# Nanobody design against the BTB domain of inhibitor of Bruton tyrosine kinase

Target, the BTB domain of human inhibitor of Bruton tyrosine kinase: HDVTFQVGNRLFPAHKYILAVHSDFFQKLFLSDGNTSEFTDIYQKDEDSAGCHLFVVEKVHPDMFEYLLQFIYTDTCDFLT

Starting nanobody (numbered sequentially, not by an antibody scheme): QVQLQESGGGLVQAGGSLRLSCTVSGRTYSISATGWFRQAAGKGREFVAAMFWGNGGPYHTDSVKGRFTISKDSAKNTMYLQMNSLKPEDTAVYYCAHLDLFLGGGRLRLDYNWGQGTQVTVSS

Predicted complex (target, then binder):
Amino acid sequence: HDVTFQVGNRLFPAHKYILAVHSDFFQKLFLSDGNTSEFTDIYQKDEDSAGCHLFVVEKVHPDMFEYLLQFIYTDTCDFLT
Amino acid sequence: QVQLQESGGGLVQAGGSLRLSCTVSGRTYSISATGWFRQAAGKGREFVAAMFWGNGGPYHTDSVKGRFTISKDSAKNTMYLQMNSLKPEDTAVYYCAHLDLFLGGGRLRLDYNWGQGTQVTVSS
Repeated sequence: HDVTFQVGNRLFPAHKYILAVHSDFFQKLFLSDGNTSEFTDIYQKDEDSAGCHLFVVEKVHPDMFEYLLQFIYTDTCDFLT
Repeated sequence: QVQLQESGGGLVQAGGSLRLSCTVSGRTYSISATGWFRQAAGKGREFVAAMFWGNGGPYHTDSVKGRFTISKDSAKNTMYLQMNSLKPEDTAVYYCAHLDLFLGGGRLRLDYNWGQGTQVTVSS
């Protein structure tokens, strides 16, 4: 994992490459290099020396966010096969 | 911003059926999903079902599997929840919610919106 999303009290570890390949939103988010002022309801909280970023997602129910991530990862797996 | 309009709630006897509709205006071409939540009196909002507007399988929570079916009509921008074999414990306000990864207009946003809710009451 090289990114983690905090949604409410839940954490969702993920991979920037997978998200960016399937979503221009995530590609732009990760290119922002920690400056999320152009974004609403998502901001970067921490960045460590290993390059693992923590993003806080506001106002979204964690189950909906989990469902979104599962879709992206499932579509990626289908693409690679 | 996306606008959501729910309809189809009402009073029904146990064992009956209802179909809820959620029309989602202003969807983008980005990855998006619409789902249904419900809130019984004195409880938090419970995730019921969701479906992507693109290709992808639906989700139904375990307590409604086999009884509720989510479906969509992309041409009408409408997501449906068919509720069969209704039980009194299904009584709740049902909300649709929409998550869109919006990219445009000089601002980038994770667009998440709720409808106003529609009451479903199941009498014994």

All structures and outcomes here are computed predictions, and none comes from an experiment.

## CDR2 and the end of CDR3

The first mutant carries F52M in CDR2, where the binder's Phe52 rests against target Tyr67, Leu68 and Phe71. It comes out ahead of the starting design in the prediction and becomes the running best. Met52 keeps Tyr67 and Phe71 and adds a backbone hydrogen bond to Tyr67, while the binder's Ile31 takes over the contact with Leu68. A flexible side chain may settle between the target's rings more easily than another ring does.

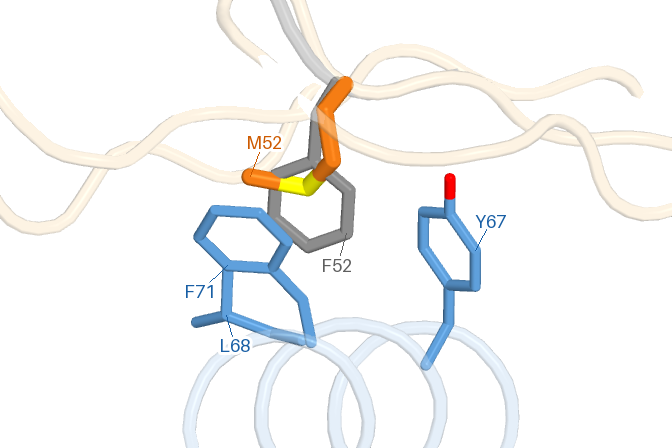
F52M beside target Tyr67, Leu68 and Phe71, with the old side chain gray, the new one orange and the target's residues blue. The close-ups each come from a single predicted structure, whose polar contacts are dashed; some don't hold up in repeat predictions, and the text doesn't count them.

L110R changes a CDR3 leucine that touches target Phe25 and Val57. The mutant ranks far worse than the running best. No reliable binding pose emerges, probably because a charged group is costly to bury among these nonpolar side chains.

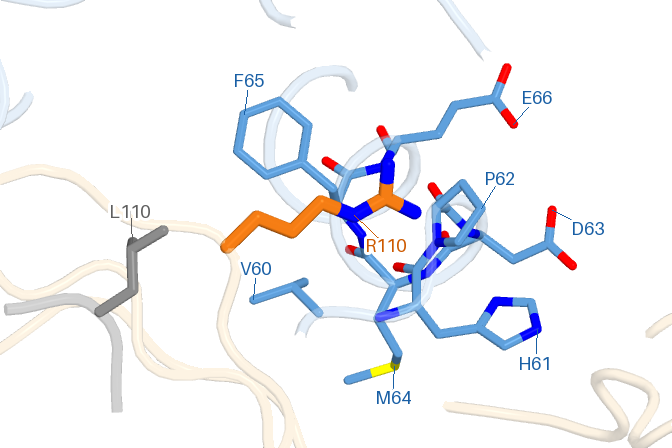
L110R laid onto the earlier design's pose, with target residues Val60 through Glu66.

Y112F removes the hydroxyl from a CDR3 tyrosine lying against target Lys59, Val60 and Met64. Predicted affinity is higher, and the substitution joins the running best. Phe112 holds those contacts and adds target His61, which the binder's framework Trp114 now reaches too. The ring seems to be the useful part, and it may sit closer without a polar tip.

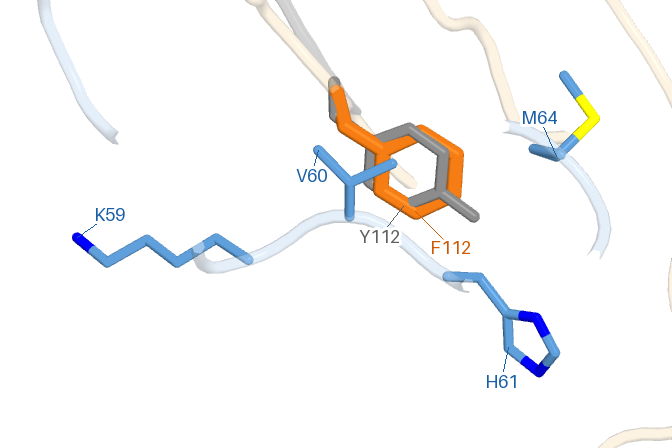
Y112F with target Lys59, Val60, His61 and Met64.

F102W/F112L enlarges a CDR3 residue that only grazes target Phe25 and replaces the ring that covers target Lys59, Val60, His61 and Met64. This mutant scores far below the running best. The model cannot place it with confidence. Leucine may cover too little of the ring's surface, or tryptophan may crowd the loop, but the pair does not separate these effects.

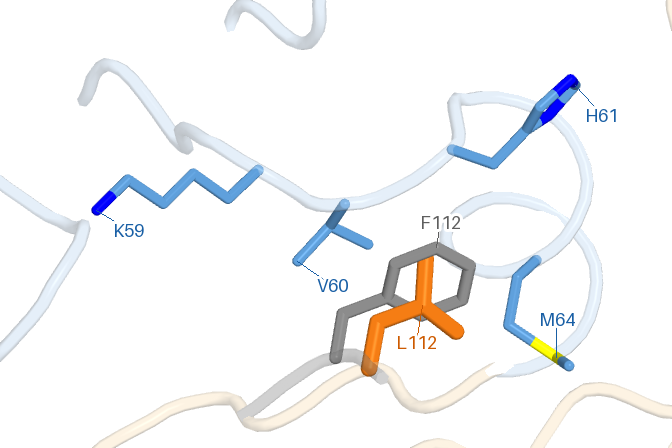
F112L with target Lys59, Val60, His61 and Met64.

## CDR1 and the CDR3 stretch from 108 to 112

I31L/L108D alters two separate sites. In the running best, Ile31 of CDR1 touches target Ser23, Leu68 and Ile72. Leu108 of CDR3 lies against target Phe25, Lys28 and Phe39, and its backbone hydrogen-bonds to the backbone of Glu38 and Thr40. The mutant is far superior by the score, and both substitutions are carried forward.

Leu31 now meets target Leu68, Phe71 and Ile72. Asp108 gives up Phe25 but keeps the other contacts and forms a salt bridge with Lys28, although it also sits near the like charge of Glu38. Elsewhere, the binder's Phe37, Met52 and Leu103 gain target Asp63, Leu68 and Lys28, respectively. A better hydrophobic fit at 31 and a polar residue at 108 could each help, and neither can be credited alone.

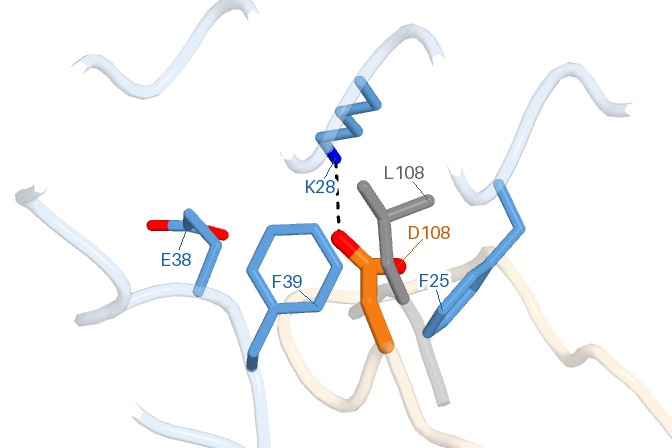
L108D with target Phe25, Lys28, Glu38 and Phe39.

R109I replaces the neighboring CDR3 arginine, which leans on target Thr40. The mutant comes out behind in the prediction. Ile109 still touches Thr40, but the binder's Leu101 loses target Leu68 and its Leu110 loses target Phe65. A branched, nonpolar side chain here may shift the loop enough to loosen its hydrophobic contacts.

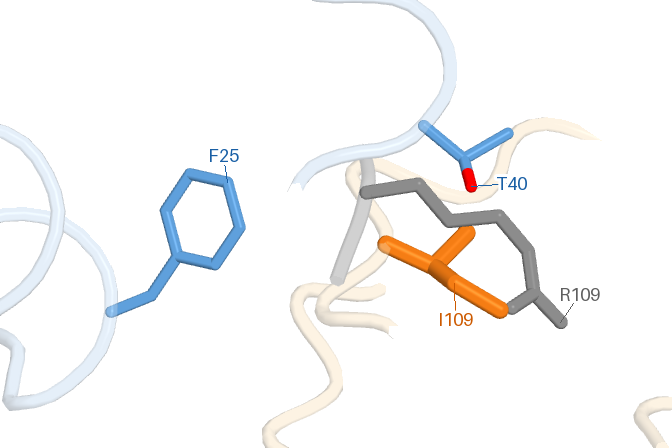
R109I with target Phe25 and Thr40.

F112V puts a small branched residue in place of the binder's ring on target Lys59, Val60, His61 and Met64. Predicted affinity is much lower. Val112 reaches only Val60, which the binder's Leu110 now also touches. Farther away, binder Phe37, Phe47 and Met52 lose target Asp63, Met64 and Leu68, respectively. This suggests that a large side chain at 112 helps seat the whole nanobody.

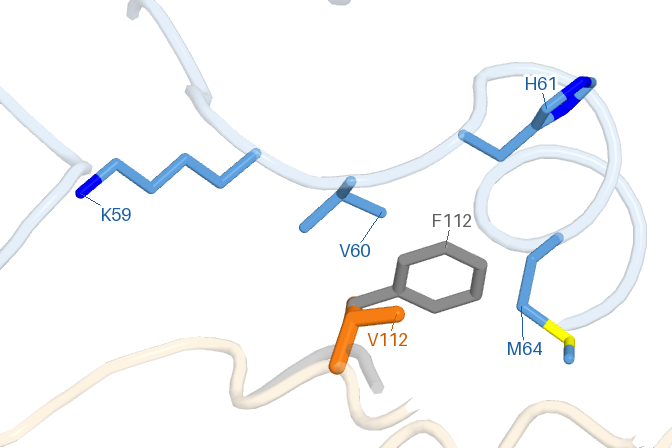
F112V with target Lys59, Val60, His61 and Met64.

## Backbone contacts and the residue beside Thr40

G57P stiffens CDR2 at a glycine whose backbone hydrogen-bonds to target Tyr67. The mutant ranks about level with the running best, which is retained. Pro57 keeps the bond, so the contact apparently does not need glycine's flexibility.

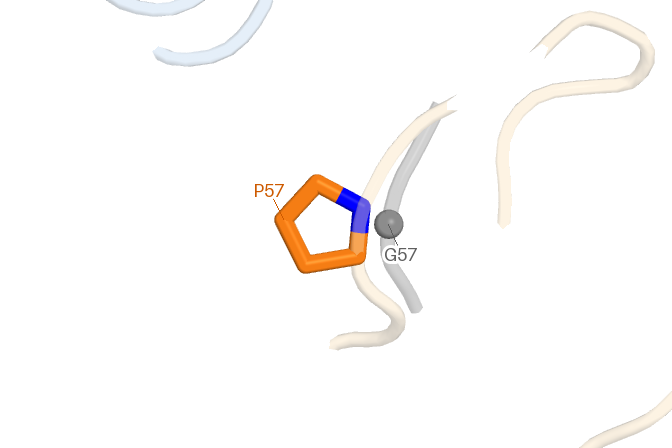
G57P, with no target residue close enough to be drawn.

S30G/G57P combines that substitution at the Tyr67 hydrogen bond with a change to a CDR1 serine that has no steady target contact. The prediction is essentially unchanged, and neither substitution is kept. Gly30 also makes no lasting contact and Pro57 again holds its bond, so the serine side chain seems to contribute little.

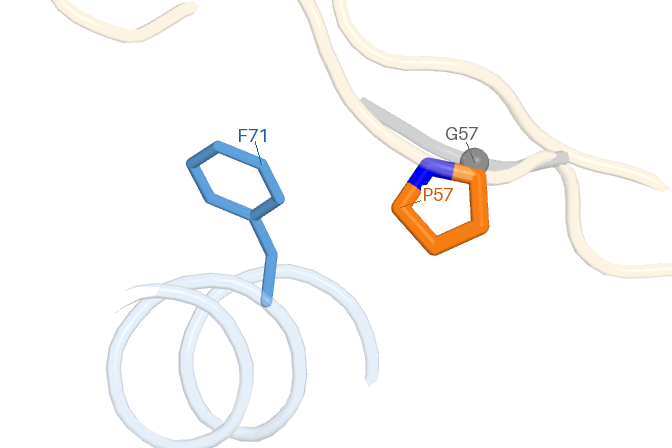
G57P in the double mutant, with target Phe71.

R109K swaps the binder's arginine on target Thr40 for the other long, positively charged residue. It scores about the same as the running best, and Arg109 stays. Lys109 preserves the Thr40 contact. Taken with the isoleucine mutant, this points to a preference for length, flexibility or positive charge, without showing which.

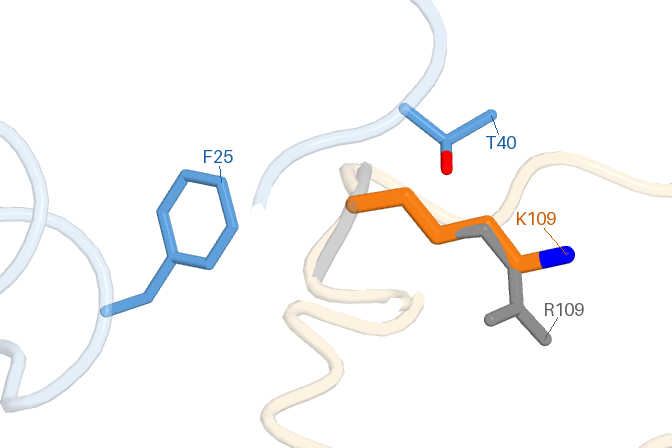
R109K with target Phe25 and Thr40.

## CDR3 beside Met64 and Lys28

L99Q changes a CDR3 leucine nestled against target Val60, Met64 and Leu68. The mutant is far inferior by the score. Gln99 keeps Val60 and Met64 and hydrogen-bonds to the backbone of target His61, but it loses Leu68. Binder Ala50 and Leu110 gain target Met64 and Val60, respectively, while binder Leu31, Phe37 and Phe47 lose target Ile72, Asp63 and Tyr67. The new hydrogen bond probably cannot repay the cost of an amide in this hydrophobic center.

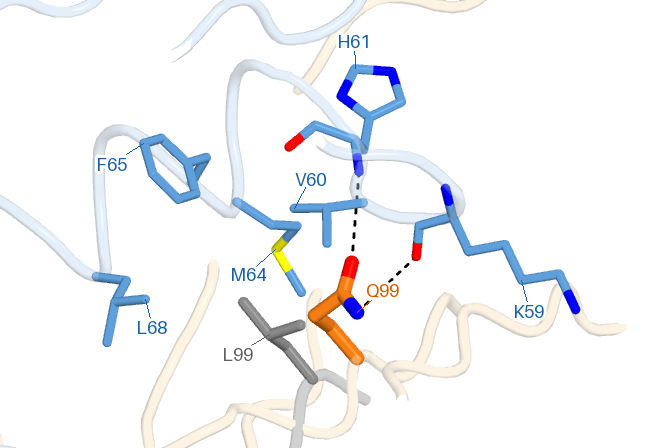
L99Q with target Lys59, Val60, His61, Met64, Phe65 and Leu68.

F112K puts a flexible, charged chain where the binder's phenylalanine meets target Lys59, Val60, His61 and Met64. It comes out far behind in the prediction. Its position on the target is uncertain. Lysine lacks the ring's flat surface and would bring a positive charge near Lys59, either of which could explain the drop.

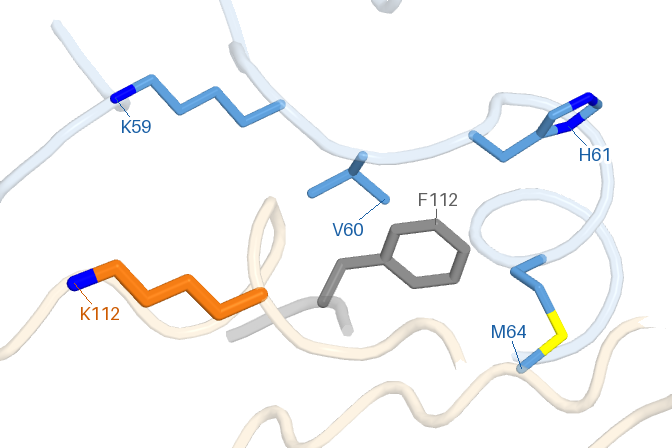
F112K laid onto the earlier design's pose, with target Lys59, Val60, His61 and Met64.

D108N neutralizes the binder's aspartate, which forms the salt bridge with target Lys28, touches Phe39 and pairs its backbone with Glu38 and Thr40. Predicted affinity is about the same, so Asp108 remains. Asn108 loses Lys28, keeps Phe39 and the backbone pairing, and adds a hydrogen bond to the Glu38 backbone. The salt bridge therefore looks dispensable, perhaps because the new bond and relief from Glu38's charge offset its loss.

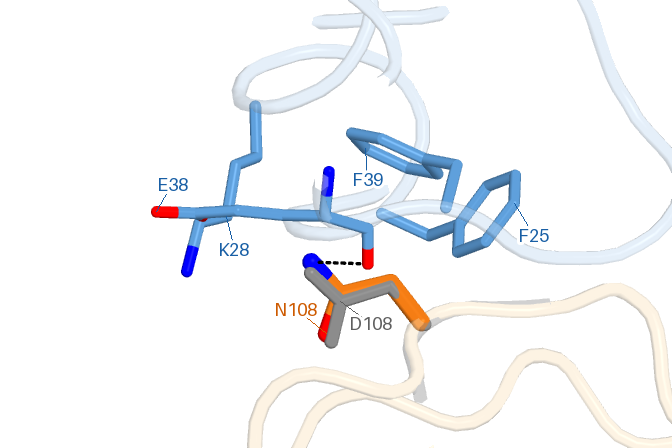
D108N with target Phe25, Lys28, Glu38 and Phe39.

## Around Phe25, Met64 and Tyr67

T34M lengthens a CDR1 residue that just brushes target Met64. The mutant ties roughly with the running best and is not adopted. Met34 makes equally little contact, which suggests that added length here does not reach the interface.

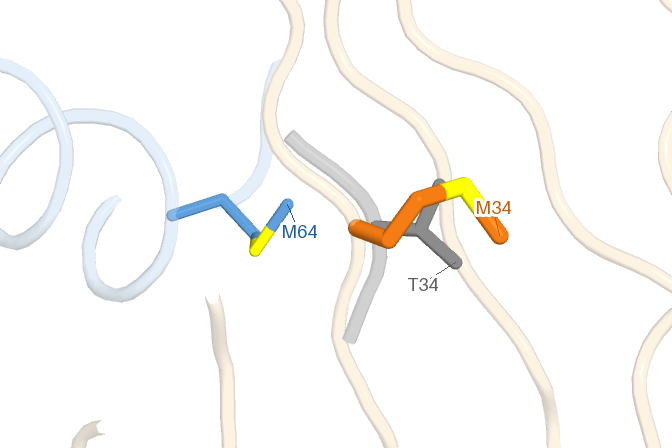
T34M with target Met64.

G106H/L110Q changes two CDR3 residues: Gly106, which hardly meets target Glu38, and Leu110, which in the running best sits against target Phe25 and Phe65. Predicted affinity is much lower. The model finds no convincing arrangement for the complex. A polar residue at 110 is a plausible cause, given the arginine mutant, but replacing the glycine could also distort the loop.

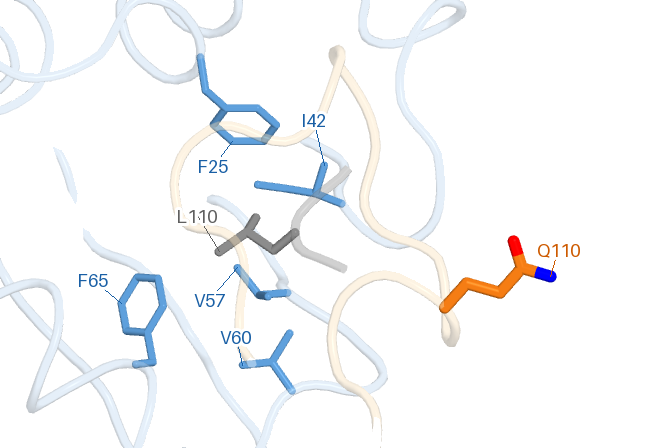
L110Q laid onto the earlier design's pose, with target Phe25, Ile42, Val57, Val60 and Phe65.

A33T enlarges a CDR1 alanine that touches target Tyr67. It ranks about the same, and the running best keeps Ala33. Thr33 maintains that contact, while the binder's Met52 loses target Leu68. The site seems to have room for threonine without gaining anything from it.

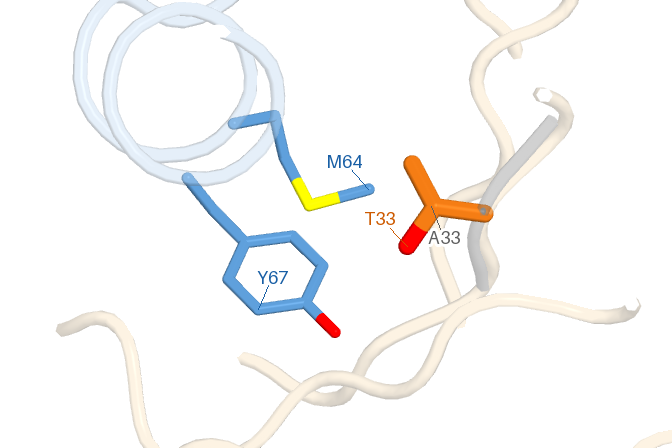
A33T with target Met64 and Tyr67.

M52F/F112Y restores two starting residues. The binder's Met52 touches target Tyr67, Leu68 and Phe71 and has a backbone hydrogen bond to Tyr67, while its Phe112 covers target Lys59, Val60, His61 and Met64. The mutant scores far below the running best. It yields no trustworthy pose. The direction agrees with the earlier single substitutions at these positions, though the loss cannot be divided between them.

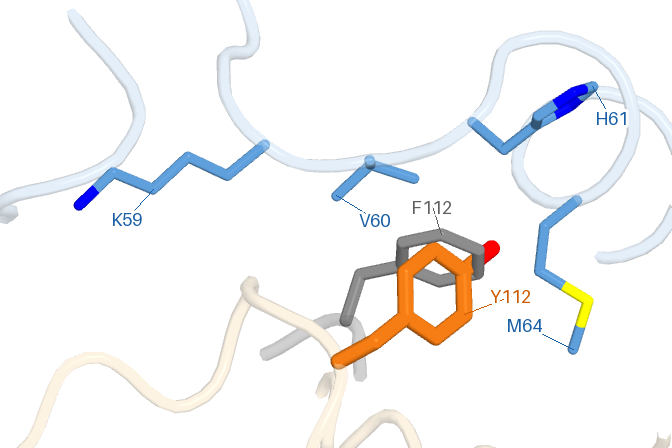
F112Y with target Lys59, Val60, His61 and Met64.

## What the target wants from a binder

The best design overall carries I31L/F52M/L108D/Y112F. It ranks far better than the start, and its interface is predicted with confidence.

Final sequence: QVQLQESGGGLVQAGGSLRLSCTVSGRTYSLSATGWFRQAAGKGREFVAAMMWGNGGPYHTDSVKGRFTISKDSAKNTMYLQMNSLKPEDTAVYYCAHLDLFLGGGRDRLDFNWGQGTQVTVSS

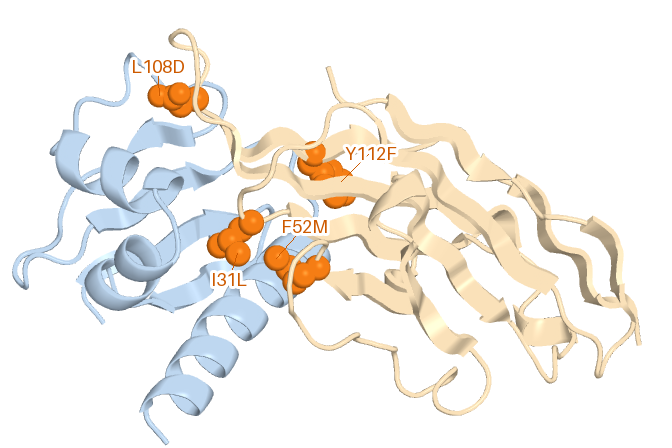
The whole final complex, with the target pale blue, the binder pale orange and the side chains that differ from the start as orange spheres.

The predictions favor nonpolar side chains across the center of the site. In CDR3, Leu99 covers target Val60, Met64 and Leu68, Leu110 covers Phe25 and Phe65, and Phe112 spans Lys59 to His61 and Met64. Around target Tyr67, Leu68 and Phe71, they prefer methionine to phenylalanine at binder position 52, alongside Leu31, whose benefit is seen only together with Asp108. The binder's Phe37, Phe47, Tyr59, Leu101, Leu103 and Trp114 also make contacts, but no mutant tests them.

Near the target's Glu38 to Thr40 loop, the predictions favor keeping the backbone pairing at binder position 108, where aspartate and asparagine do equally well, with arginine or lysine at 109. The substitutions tried at binder positions 30, 33, 34 and 57 make little difference.

The predictions argue against glutamine at binder position 99, arginine and possibly other polar residues at 110, and isoleucine at 109. At 112, they favor phenylalanine over tyrosine and strongly disfavor valine and lysine.